The target is a BolA family transcriptional regulator from Acidobacteriota, possibly a single domain of it.

Target sequence: MTLKETVLTRLKETFPDAKMVLTDTTGTNDHWHLEIASDTFKGMSRVKQHQAIYKPLRDLIDSNQVHALKITTFTAENWPHG

Starting antibody Fv, numbered sequentially along each chain: VH: EVQLQQSGPELVQPGASVKISCKTSGYTFTFFTMHWVKQSHGKSLEWIGGIFVANGDTSYKQSFKDKATLTVDKSSSTAYMELNSLTSEDSAVYYCATDFEFYWGQGTLVTVSA VL: DILLTQSPAILSVSPGERVSFSCRASQSVEHSLHWFQQRINGSPRLLIEYVKILASGIPSRFSGSGSGTDFTLTINSVESEDIADYYCQQSKLTTETFGSGTKLEIK

All structures and outcomes here come from computation, not measurement.

The first round mutates heavy-chain asparagine 55 to threonine and phenylalanine 102 to leucine. Asn55 hydrogen-bonds to target Asn64 and the His67 backbone, while Phe102 has no regular contact. Were the binder to take on both, the predicted result would be improved binding, so this becomes the template, the design that subsequent mutations build on. Thr55 keeps the backbone bond and rests against His67, and Leu102 stays clear. The pose shifts and heavy-chain Glu101 loses its salt bridge to target Arg46, so the gain is hard to assign.

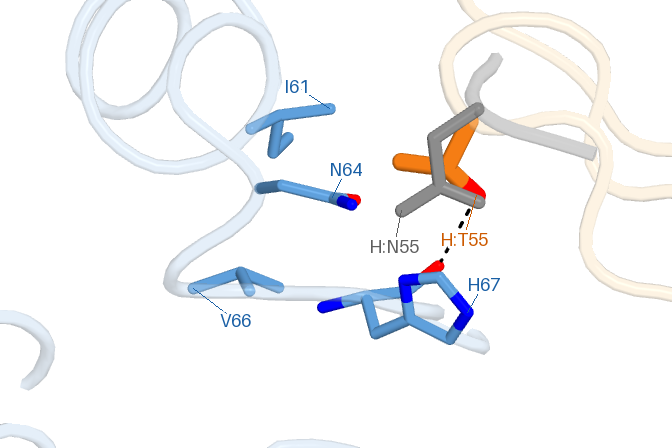
Heavy-chain asparagine 55 to threonine near target Asn64 and His67, with the old side chain gray, the new one orange and target residues blue. Only one of the repeated predictions is pictured each time, with dashes for its possible hydrogen bonds; the text counts only contacts that most of the models share.

Next come heavy-chain threonine 55 to serine and aspartate 57 to glutamate. Both CDR-H2 residues touch target His67, and Asp57 hydrogen-bonds to it and to target His31. Compared with the template, this binder shows a loss of predicted affinity, and the pair is dropped. Ser55 preserves threonine's contacts, but Glu57 only leans on His31. The longer acid may fit poorly, though neither mutation is tested alone.

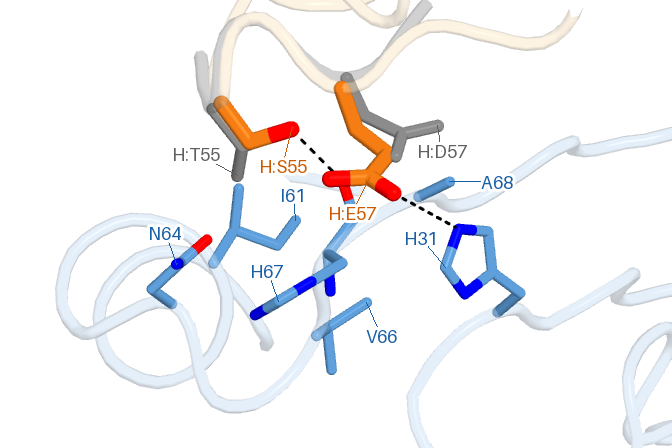
Heavy-chain threonine 55 to serine and aspartate 57 to glutamate, near target His31 and His67.

Heavy-chain Phe31, in CDR-H1, lies against Gln51 and Tyr54 on a target helix. With phenylalanine 31 to tyrosine, the binder is expected to bind about as tightly, and the template stands. The ring keeps both partners, and its hydroxyl apparently adds nothing.

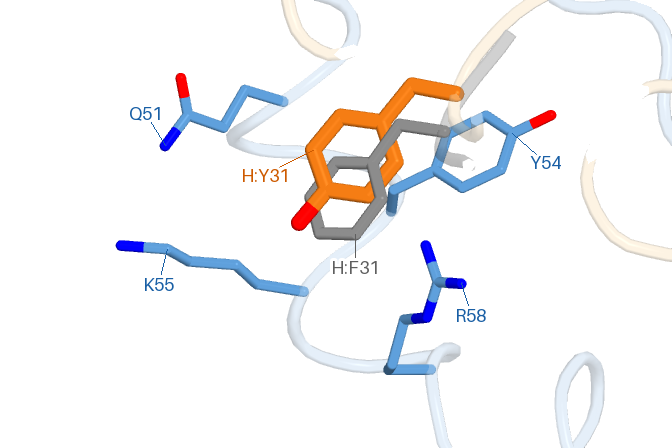
Heavy-chain phenylalanine 31 to tyrosine, near target Gln51 and Tyr54.

This round pairs heavy-chain phenylalanine 100 to aspartate with light-chain serine 32 to lysine. Phe100, in CDR-H3, sits against target Arg46 and His50, while Ser32 has no lasting partner. Together they would bring a predicted improvement in binding, and both enter the template. Asp100 forms salt bridges with target Arg46 and Lys70, and Lys32 grazes target His33 and Glu35. An acid between two basic residues plausibly helps, but the lysine may contribute too.

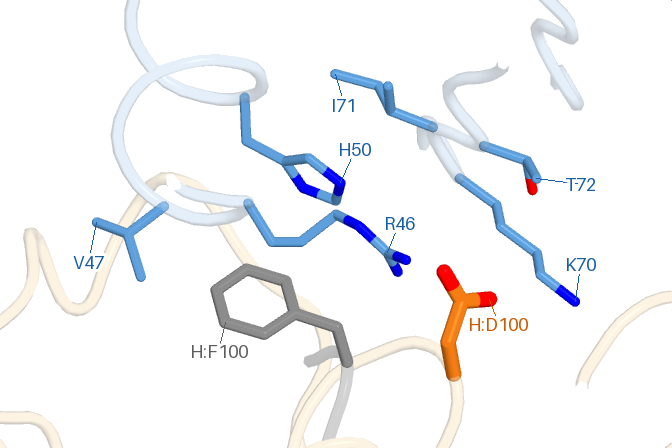
Heavy-chain phenylalanine 100 to aspartate, near target Arg46, His50 and Lys70.

Heavy-chain threonine 55 to isoleucine comes with light-chain serine 91 to asparagine. Thr55 holds the target's His67 backbone, and Ser91 brushes target Lys70. Relative to the template, computed affinity falls sharply, and both are discarded. Asn91 still brushes Lys70, but Ile55 has no hydroxyl for the backbone bond, and heavy-chain Phe52 loses target Ile61 and Leu69. The missing bond is a likely, though unisolated, cause.

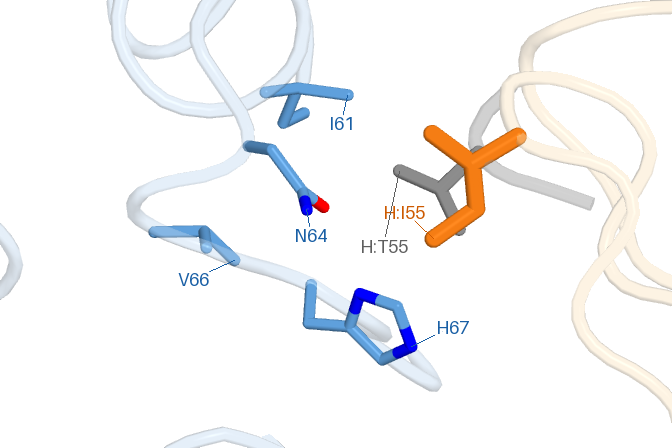
Heavy-chain threonine 55 to isoleucine, near target Val66 and His67.

Heavy-chain Asp57 hydrogen-bonds to target His31 and also touches His67. With aspartate 57 to histidine, binding is expected to be about as tight, so aspartate stays. His57 gives up the bond but contacts target Asp30, His31 and His67. Staying against both histidines, which glutamate does not manage, may matter more than the bond itself.

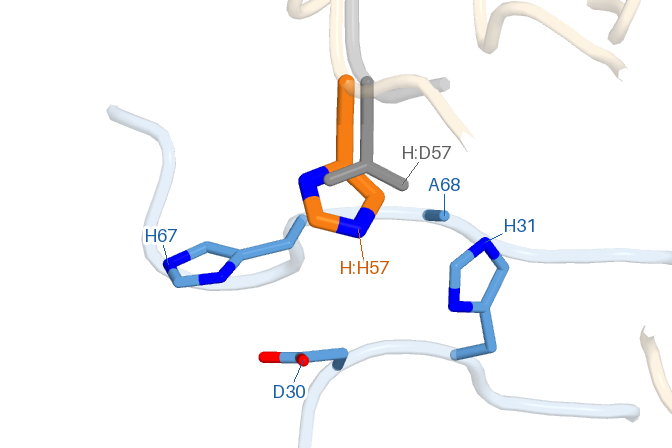
Heavy-chain aspartate 57 to histidine, near target Asp30, His31 and His67.

The next mutations are heavy-chain threonine 28 to histidine and tyrosine 103 to phenylalanine. Thr28 hydrogen-bonds to target Gln51, and Tyr103 skims target Val47. Taking on both would leave predicted binding essentially unchanged, and neither is kept. His28 only grazes Gln51 and Phe103 has no regular contact, suggesting that these interactions count for little.

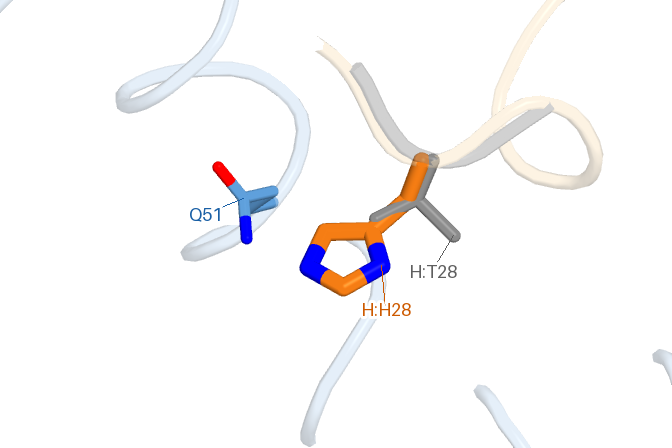
Heavy-chain threonine 28 to histidine, near target Gln51.

Heavy-chain Ala54 lightly touches target Ile61. In comparison with the template, the binder carrying alanine 54 to glycine loses predicted affinity, so alanine remains. Gly54 no longer reaches the target. Removing the methyl may cost a small hydrophobic contact or make CDR-H2 too flexible.

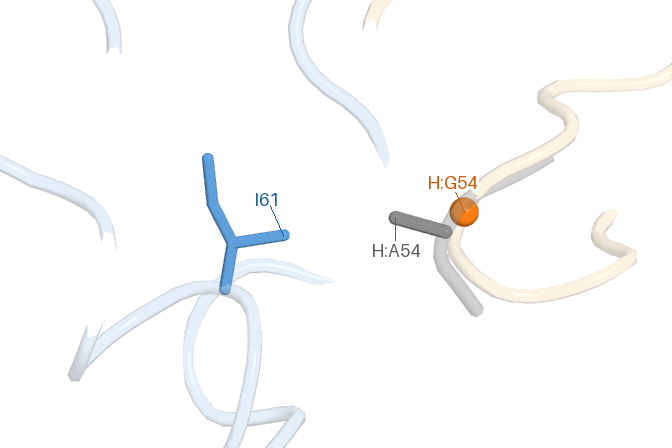
Heavy-chain alanine 54 to glycine, near target Ile61.

Light-chain Leu54, in CDR-L2, has no consistent partner on the target. With leucine 54 to serine, the binder is expected to bind much as before, and the template is unchanged. Serine is also out of contact, which probably explains the indifference.

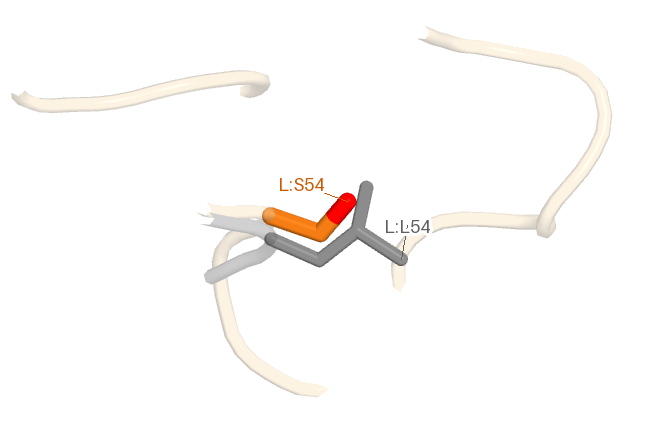
Light-chain leucine 54 to serine, with no target residue close enough to draw.

Heavy-chain phenylalanine 31 to glutamate replaces the ring lying on target Gln51 and Tyr54. Were the binder to adopt it, predicted binding would improve, and it joins the template. Glu31 retains both neighbors, hydrogen-bonds through backbone to target His50 and forms a salt bridge with target Arg58. That charge pairing, unavailable to either aromatic residue, is the likely benefit.

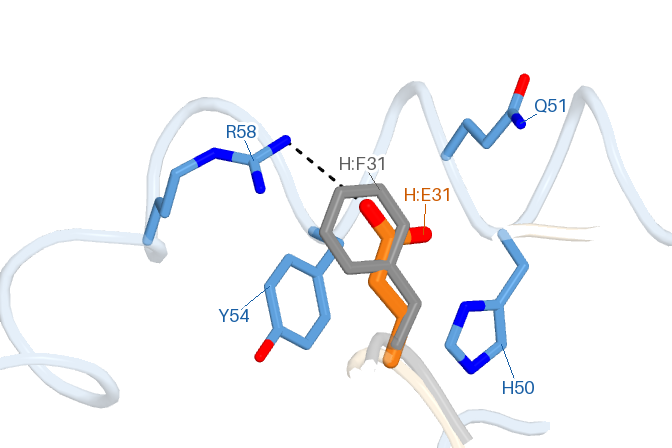
Heavy-chain phenylalanine 31 to glutamate, near target His50, Gln51, Tyr54 and Arg58.

Heavy-chain glycine 26 to aspartate is combined with light-chain tyrosine 50 to lysine. Gly26 skims target Val47, while Tyr50 hydrogen-bonds to target Thr72 and lies against it and Phe74. Against the template, predicted affinity drops steeply, and the pair is set aside. The complex cannot be modelled reliably, so the new contacts are unknown. Lysine may be a poor substitute for a ring on this strand, or losing glycine may strain the heavy-chain loop.

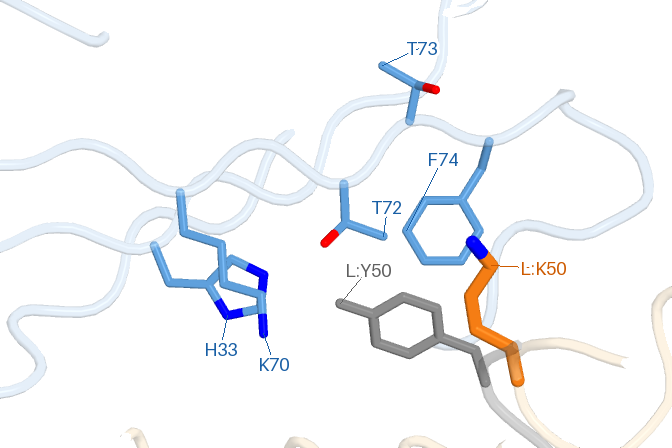
Light-chain tyrosine 50 to lysine, near target Thr72 and Phe74.

Heavy-chain Thr33 makes no persistent contact. With threonine 33 to asparagine, the binder is expected to bind about as tightly, and threonine stays. Asn33 hydrogen-bonds to the target's Leu69 backbone, but heavy-chain Phe52 loses target Ile61 and His67 amid other rearrangements. Gains and losses seem to cancel.

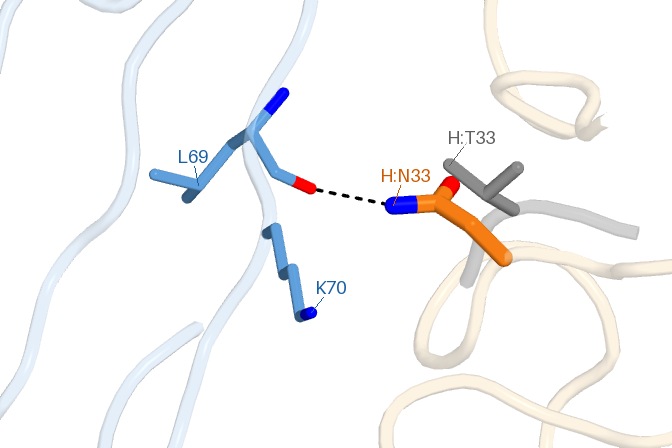
Heavy-chain threonine 33 to asparagine, near target Leu69 and Lys70.

Heavy-chain Leu102 now rests against target Arg46. Taking on leucine 102 to alanine would improve predicted binding, and the mutation is carried forward. Ala102 does not itself engage the target, and heavy-chain Asp100 loses its bridge to target Lys70. However, heavy-chain Glu31 gains a hydrogen bond to target His50, and light-chain Tyr50 gains one to target His33. Less bulk may let the surrounding loops settle better.

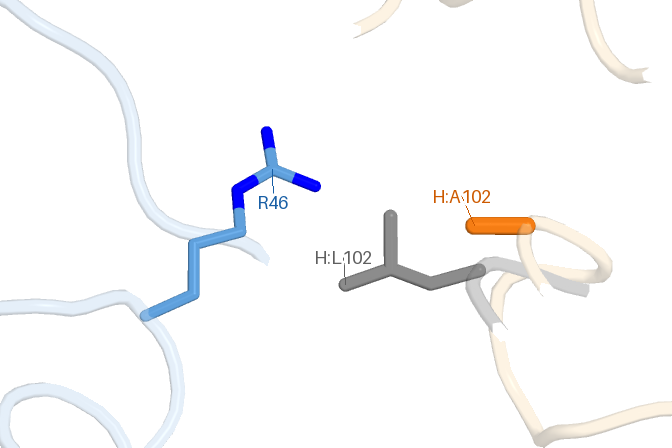
Heavy-chain leucine 102 to alanine, near target Arg46.

Heavy-chain alanine 54 to glycine returns alongside light-chain isoleucine 53 to leucine. Ala54 grazes target Tyr54 and Ile61, while Ile53 lies against target Phe74 and Asn78. Compared with the template, this binder shows a large loss of computed affinity, and both are dropped. Gly54 again loses contact, whereas Leu53 keeps both partners. Glycine's earlier result suggests it is partly responsible, but the contacts do not explain the size of the fall.

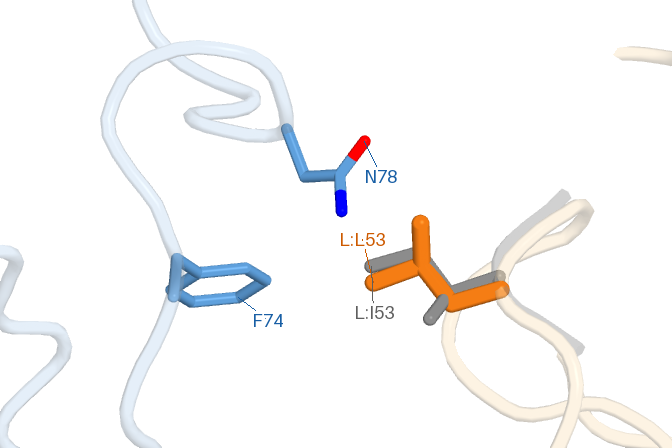
Light-chain isoleucine 53 to leucine, near target Phe74 and Asn78.

Heavy-chain Glu31 engages target His50, Tyr54 and Arg58. With glutamate 31 to threonine, the binder is expected to bind less tightly, so glutamate is retained. Thr31 touches His50 and hydrogen-bonds to target Gln51 and, through backbone, Tyr54, but the salt bridge is gone. This supports the inference that pairing with Arg58 is what matters here.

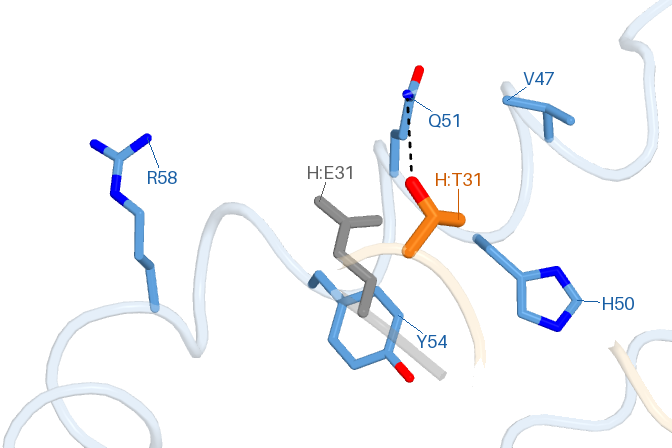
Heavy-chain glutamate 31 to threonine, near target His50, Gln51, Tyr54 and Arg58.

Light-chain Ala55 has no regular contact with the target. Alanine 55 to isoleucine would bring no appreciable change in predicted binding, and it is not kept. Ile55 also stays off the target, so its added bulk presumably has nothing to act on.

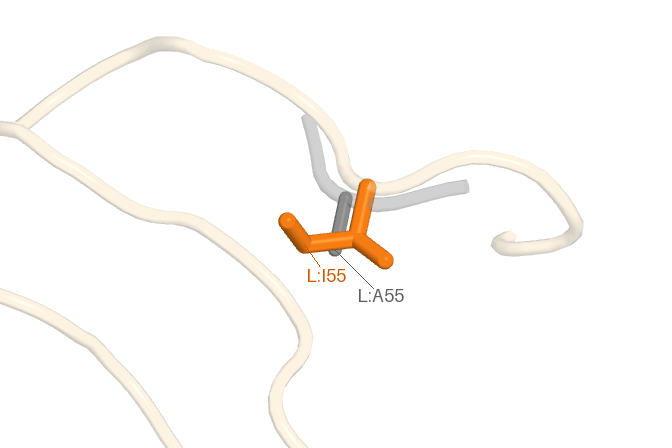
Light-chain alanine 55 to isoleucine, with no target residue close enough to draw.

The best design carries heavy-chain Glu31, Thr55, Asp100 and Ala102, plus light-chain Lys32. Its interface is modelled with confidence, and it is predicted to bind far better than the starting antibody.

Final sequence: VH: EVQLQQSGPELVQPGASVKISCKTSGYTFTEFTMHWVKQSHGKSLEWIGGIFVATGDTSYKQSFKDKATLTVDKSSSTAYMELNSLTSEDSAVYYCATDDEAYWGQGTLVTVSA VL: DILLTQSPAILSVSPGERVSFSCRASQSVEHKLHWFQQRINGSPRLLIEYVKILASGIPSRFSGSGSGTDFTLTINSVESEDIADYYCQQSKLTTETFGSGTKLEIK

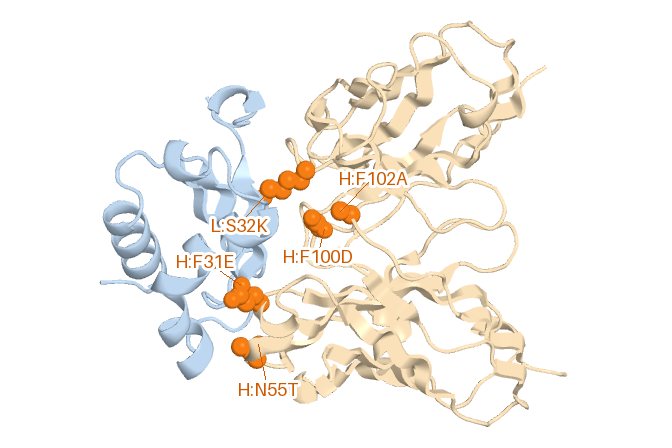
The final complex, with the target pale blue, the binder pale orange and side chains that differ from the start as orange spheres.

Against this target, the predictions favor glutamate at heavy-chain 31, reaching target Arg58 and His50, over an aromatic residue or threonine. They also favor a small residue at heavy-chain 102. Heavy-chain Asp100 and light-chain Lys32 help as a pair, though neither is a main contact in the final model, where light-chain Glu49 supplies the salt bridge to target Arg46.

In heavy-chain CDR-H2, the favored arrangement has Phe52 covering target Ile61 and His67 through Leu69, alanine at 54, threonine at 55 to bond with the His67 backbone, and aspartate or histidine at 57 against target His31 and His67. On the light chain, Tyr50 and Ile53 cover the target patch around Thr72 and Phe74, while His31 and Thr94 hydrogen-bond to target Glu35 and Thr25, respectively.

The clearest substitutions to avoid are glycine at heavy-chain 54 and threonine in place of heavy-chain Glu31. Heavy-chain Ile55, heavy-chain Glu57 and light-chain Lys50 are also suspect, though each appears only with a second mutation. Changes at light-chain 54 and 55, which stay out of contact, offer no predicted gain.